Shaping a minibinder against a Pristionchus ubiquitin-like protein

A cysteine set in a loop, between a valine and a glycine, is the most distinctive residue of this binding site. The target is a ubiquitin-like domain-containing protein from Pristionchus, and the site also offers nonpolar side chains on its strands, a loop bearing a phenylalanine, and several charged groups.

Target sequence: MDQLQSSDGVTVKLVLVCGKSASFLFPSTSTAGEITEAVHVDWPSEWEDEKVENSSMLKLIYHGRFLHGSVSLQTLGFEAGSATAMHLVTRESLPQPDSKEKQSNRKQRRCCNCCSLS

Starting binder, a small helical protein: PPPYYSPEEVHAMRTAITSLMAQLSPAERAKVDRRDLRRFQRGLIDALESPPSPGRMRALYMDIYRFFMRVSPRMAAEMRAFWERLQEARRRQ

Predicted structure:
Amino acid sequence: MDQLQSSDGVTVKLVLVCGKSASFLFPSTSTAGEITEAVHVDWPSEWEDEKVENSSMLKLIYHGRFLHGSVSLQTLGFEAGSATAMHLVTRESLPQPDSKEKQSNRKQRRCCNCCSLS
Amino acid sequence: PPPYYSPEEVHAMRTAITSLMAQLSPAERAKVDRRDLRRFQRGLIDALESPPSPGRMRALYMDIYRFFMRVSPRMAAEMRAFWERLQEARRRQ
């Protein structure tokens, strides 16, 4: 008889835009903000390429709606033993253009040669 | 048809994309450029935050379709089939 703690919480399957997914267990009182923070801290190794700088860049989408960070699983109607799927999205600024060779020179600041321009 | 896409329609498109992405073989997944995924995710987020016009939604679709053509022509065909069903459903409104 396989007994898992899943009967004591809500199983949340998070789906990334890349199609990868993972399931997590949260108390029904957990909020969207707590979920994104917990997932960020315990980031699956299989999602290595999707990592973000901090949890504030993570958002949950449920039935086409962004979940405000204060919304709990309980408020959405989930009880212990329930399972659901949500989309996990990242919102980050676009990185610099794809030009790695040019950037080596730009990282060096020239010391003081031009500081006294006319 | 309505002048803007609803959040429900945008969500259906996002769901189609993630489902097709989940079905990629390891070889197909190896062709995926992370920069394309970031661009699609931003476009889908923007579409949920601001209802897109038909022109904006088509542009997003075409970008995703071209991506699938590079990675998996079979999944590109599925994406096109989804798009055609979405257009048919909108004409009935």

However plausible they look, the structures and binding effects described here are computed predictions, not measurements. Each variant is made from the running best, initially the starting binder, and is compared with it.

What does D46E do to a position on the binder's third helix where aspartate has no lasting contact with the target? The variant ranks far worse and is set aside. Glu46 keeps the charge, adds only a methylene group and likewise finds no steady partner, so the contacts do not explain the result.

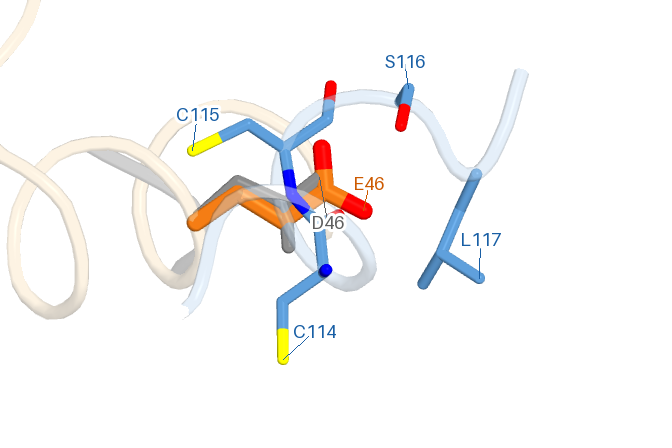
D46E, with the old binder laid onto the new pose, shows the old side chain in gray, the new one in orange and target residues Cys114 to Leu117 in blue. Here and below, any dashes link polar atoms that lie close in one sampled model; the text follows the consensus of the predictions, so the two can differ.

Binder Gln41, on the third helix, rests against target Val17 and Val89 and hydrogen-bonds to Thr90. How does Q41H fare? Predicted binding is much weaker, and glutamine stays. The variant has no reliable placement on the target, but a rigid imidazole ring may be unable to follow the path of a flexible chain past the valines.

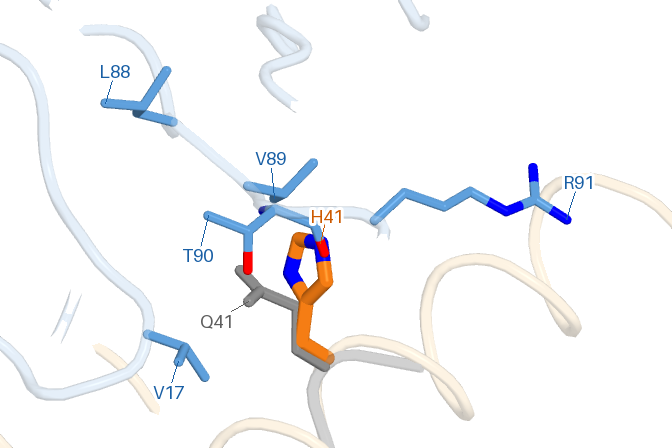
Q41H is overlaid on the earlier pose beside target Val17, Val89 and Thr90.

On the binder's first helix, Met21 lies against target Cys18. What follows from M21L, which trades one nonpolar residue for another? It is expected to reduce affinity sharply and is dropped. No trustworthy bound structure emerges. Leucine is shorter and branched, and perhaps cannot reach the cysteine as methionine does.

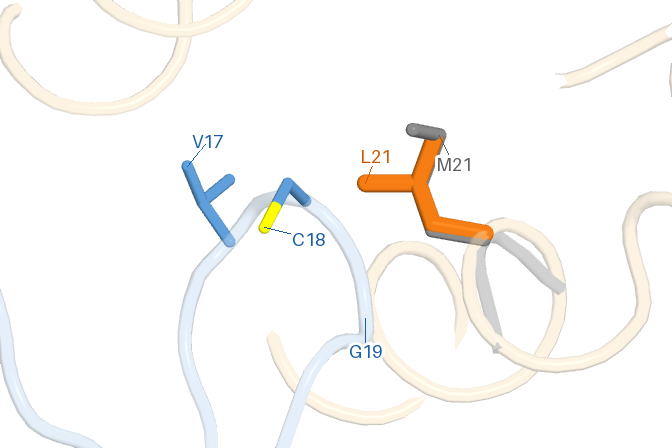
M21L is laid onto the earlier pose by target Val17, Cys18 and Gly19.

Binder Arg29, on the second helix, hydrogen-bonds to the backbone of target Cys18, while binder Arg42, on the third, has no regular partner. What happens with R29K and R42L together? The pair ranks far worse, with an uncertain docking position, and neither is kept. The shorter lysine might miss the backbone, though the two effects cannot be separated.

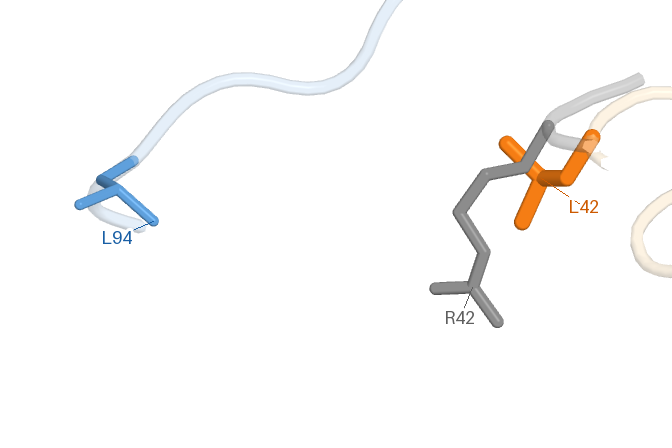
R42L is shown with target Leu94.

How does M21G compare, removing the binder side chain that meets target Cys18? The modelled interface deteriorates badly, leaving no dependable pose, so methionine remains. Glycine offers the cysteine no side chain and tends to loosen helices. Taken with the leucine result, this suggests that methionine's length and shape both matter.

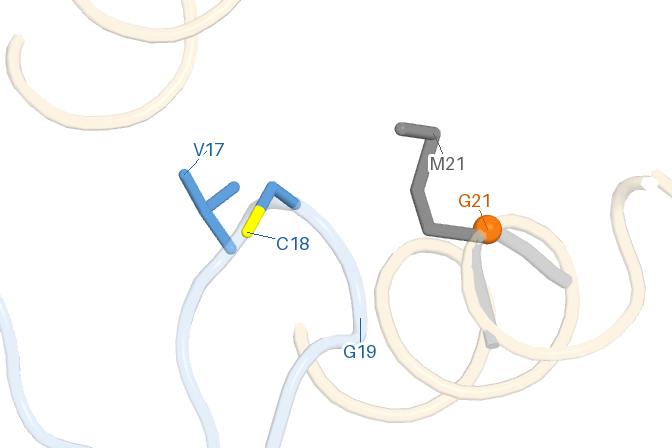
M21G is superimposed on the earlier pose near target Val17, Cys18 and Gly19.

Binder Ile45, on the third helix, sits against target Phe66, Val89 and Arg91. What does the aromatic ring of I45Y bring? Predicted binding is far weaker, and isoleucine is retained. Tyr45 still touches Phe66 and Arg91, even hydrogen-bonding to the latter, but it leaves Val89, and binder Glu49 loses its salt bridge to Arg91. The new hydrogen bond probably fails to repay those losses.

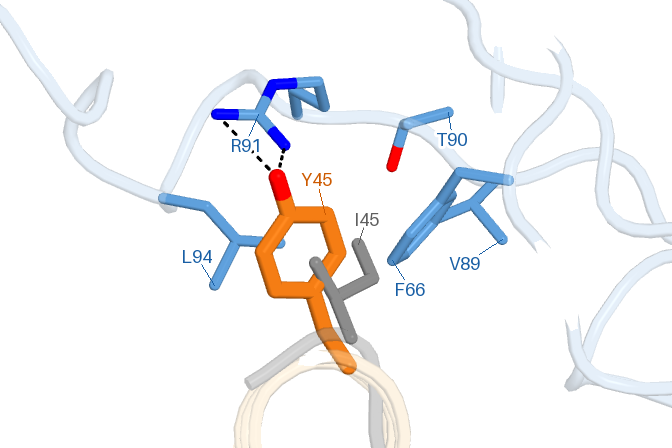
I45Y appears among target Phe66, Val89 and Arg91.

What if R29W replaces the binder arginine that bonds to the backbone of target Cys18? This variant ranks much worse and is discarded. Its position on the target is unresolved. Neither tryptophan nor the lysine tried earlier has arginine's guanidinium group at the end of a long chain, which may be what this backbone contact needs.

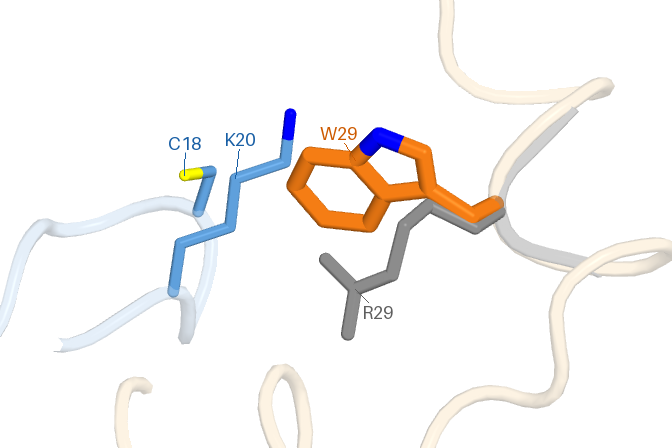
R29W is laid onto the earlier pose with target Cys18 and Lys20.

Q41E puts a charge on the binder residue that touches target Val17, Val89 and Thr90. Which way does the prediction move? The modelled interface improves, and this variant becomes the running best. Glu41 keeps both valine contacts and hydrogen-bonds to the Thr90 backbone, while binder Thr15 gains a hydrogen bond to target His87. Glutamate has nearly glutamine's shape, so it plausibly preserves the fit while offering a stronger acceptor to a backbone NH.

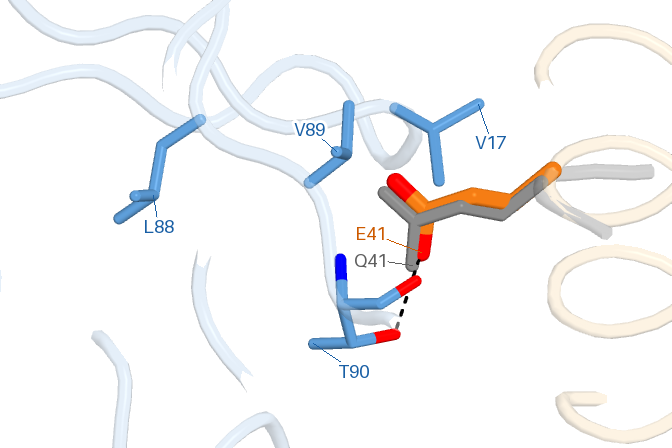
Q41E is shown with target Val17, Leu88, Val89 and Thr90.

With binder Glu41 now against the target's valines and Thr90 backbone, how does the nonpolar E41F perform? It is expected to reduce affinity greatly, so glutamate stays. The complex cannot be modelled with confidence. Phenylalanine's side chain cannot make the hydrogen bond, and, as with histidine, a ring may fit poorly here.

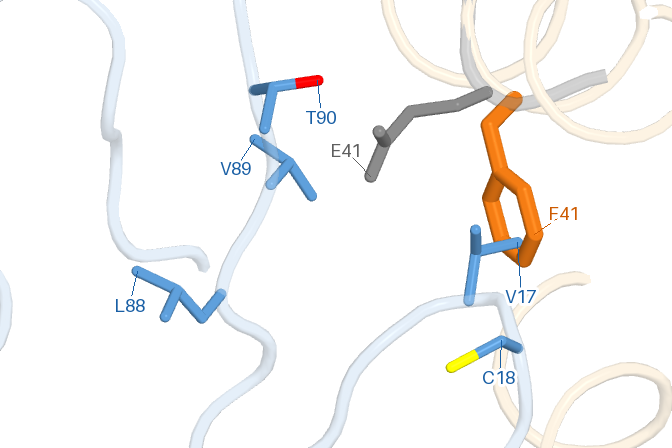
E41F is overlaid on the earlier pose near target Val17, Val89 and Thr90.

Binder Tyr4 lies in a loop near the start of the chain, without persistent target contact. Does Y4T matter? The variant ranks better, and Thr4 joins Glu41 in the running best. Threonine makes no steady contact either, so the interface offers no explanation.

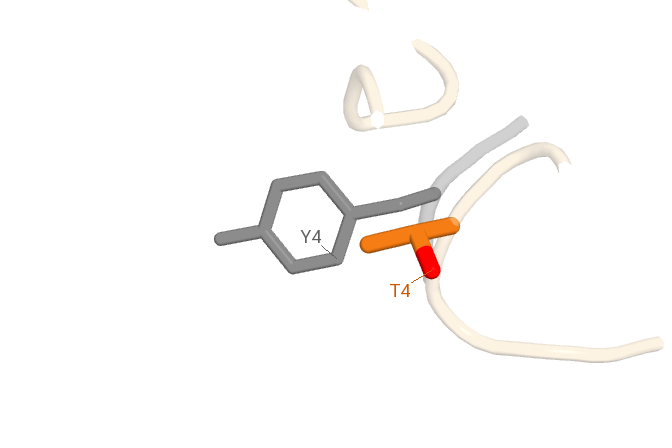
Y4T is shown with no target residue close enough to be drawn.

On the binder's first helix, His11 touches target His63, Gly64 and His87 and hydrogen-bonds to the Gly64 backbone, while binder Ile17 only grazes target Val17. What comes of H11D with I17F? Predicted binding is stronger, and both are carried forward. Asp11 gives up His87 but keeps the other interactions, and Phe17 settles against Val17. Binder Pro7 now meets target Gly64, while binder Ile45 and Glu49 lose their packing against target Arg91 and Phe66, respectively. The larger ring may fill a gap, and aspartate may suit the target's loop, but neither can be credited alone.

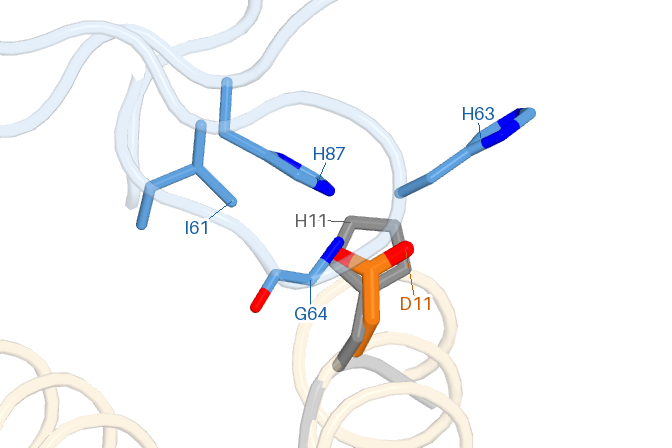
H11D is shown beside target His63, Gly64 and His87.

Binder Leu37 contacts target Cys18 from the third helix. How is the charge of L37E received? The modelled interface deteriorates severely, and leucine is kept. No convincing pose is found. A likely cause is the cost of stripping water from a carboxylate beside a largely nonpolar cysteine.

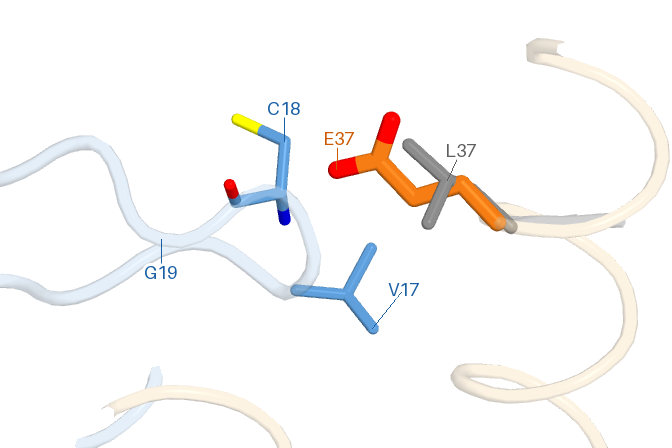
L37E is laid onto the earlier pose by target Val17, Cys18 and Gly19.

Binder Glu41 holds the target's valines and Thr90 backbone, and binder Glu49, further along the third helix, pairs with target Arg91. What happens when E41Q and E49Y neutralize both? The variant ranks far worse, so both glutamates remain. The binder shifts: Gln41 merely brushes Thr90, Tyr49 lies against target Pro95 with the salt bridge gone, and binder Arg34 parts from target Asp49. Undoing the earlier gain and removing the ion pair could both contribute.

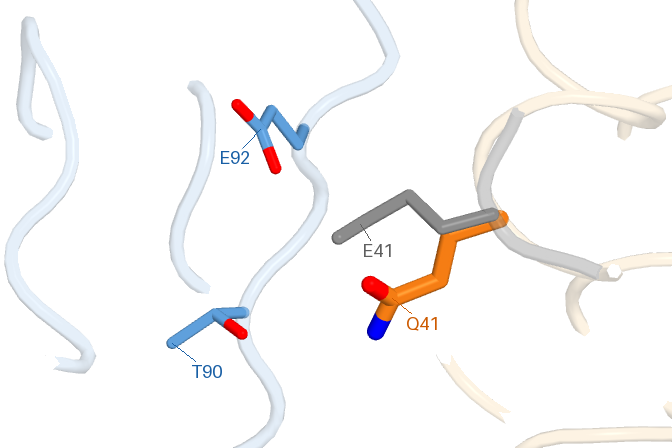
E41Q is shown near target Thr90 and Glu92, with the old binder laid onto the new pose.

Binder Thr15, on the first helix, hydrogen-bonds to target His87, and binder Leu37 touches target Cys18. Where do T15A and L37I lead? Predicted binding is much weaker, and neither is adopted. Ala15 loses His87, while Ile37 still meets Cys18. New hydrogen bonds run from binder Arg14 to target His87 and from binder Thr18 to the target's Val17 backbone, and binder Glu49 regains target Phe66. However, binder Asp11 and Thr18 let go of target His63 and Val15, respectively. The missing hydroxyl, the altered branching or both may outweigh the gains.

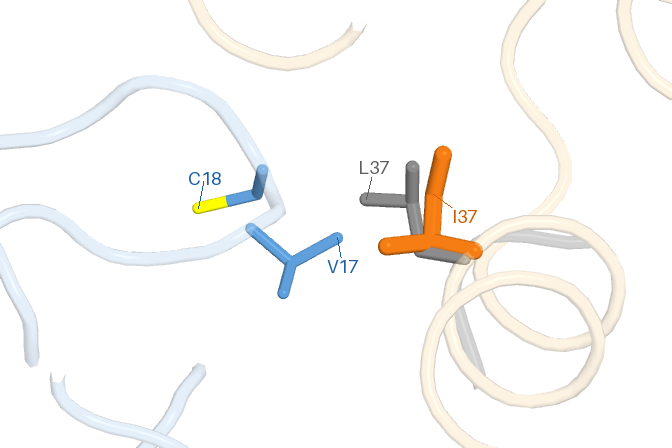
L37I is shown with target Val17 and Cys18.

Binder Ala22, on the first helix, sits against target Gly19, and binder Glu49 bridges to target Arg91. What of A22I with E49D, enlarging one and shortening the other? Together they are expected to reduce affinity steeply, and both are dropped. The bound arrangement is uncertain. Isoleucine might crowd the target's loop, or aspartate might fall short of the arginine.

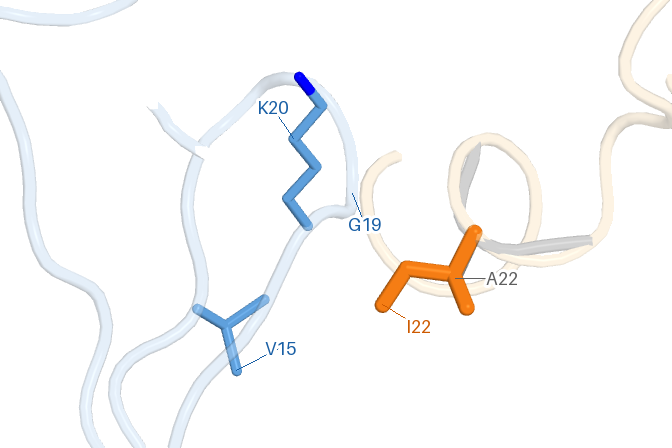
A22I is overlaid on the earlier pose near target Val15, Gly19 and Lys20.

Binder Leu48, on the third helix, covers target Ile61, Gly64 and Phe66. How does L48Y compare? It ranks about the same, and the running best keeps leucine. Tyr48 touches the same residues. Binder Asp11 trades its contact with target His63 and its Gly64 hydrogen bond for a bond to His87, while binder Arg14 and Ile45 pick up target Val17 and Arg91, respectively. The patch seems to have room for a ring, with the rearrangements roughly cancelling.

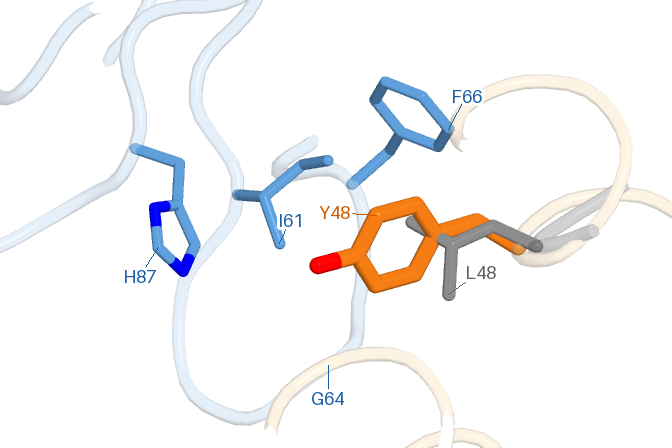
L48Y is shown among target Ile61, Gly64, Phe66 and His87.

The overall best carries Y4T, H11D, I17F and Q41E. It ranks far better than the starting binder, and its interface is predicted with confidence.

Final sequence: PPPTYSPEEVDAMRTAFTSLMAQLSPAERAKVDRRDLRRFERGLIDALESPPSPGRMRALYMDIYRFFMRVSPRMAAEMRAFWERLQEARRRQ

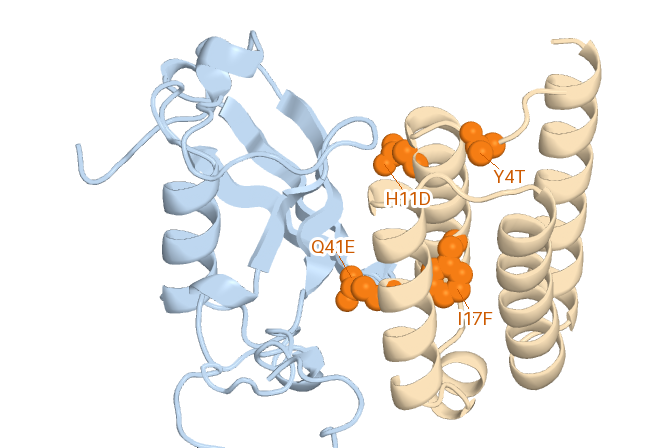
The final complex shows the target in pale blue and the binder in pale orange, with side chains that differ from the start as orange spheres.

The predictions favor a binder that surrounds the target's Cys18 loop, with methionine at binder position 21, leucine at 37 and arginine at 29 reaching the loop's backbone. A small residue at 22 appears to suit target Gly19, and phenylalanine at 17 to suit target Val17, though each position was changed only alongside another. At the target's Ile61, Phe66 and Val89, they favor isoleucine at binder position 45 and either leucine or tyrosine at 48.

Around this nonpolar core, the favored polar links are binder Glu41 to the target's Thr90 backbone and, on the less direct evidence of paired mutations, binder Asp11 to the target's Gly64 backbone, binder Thr15 to target His87 and binder Glu49 to target Arg91. In the binder, the predictions argue against rings at 29, 41 and 45, a negative charge at 37 and shorter side chains at 21, even one as similar to methionine as leucine.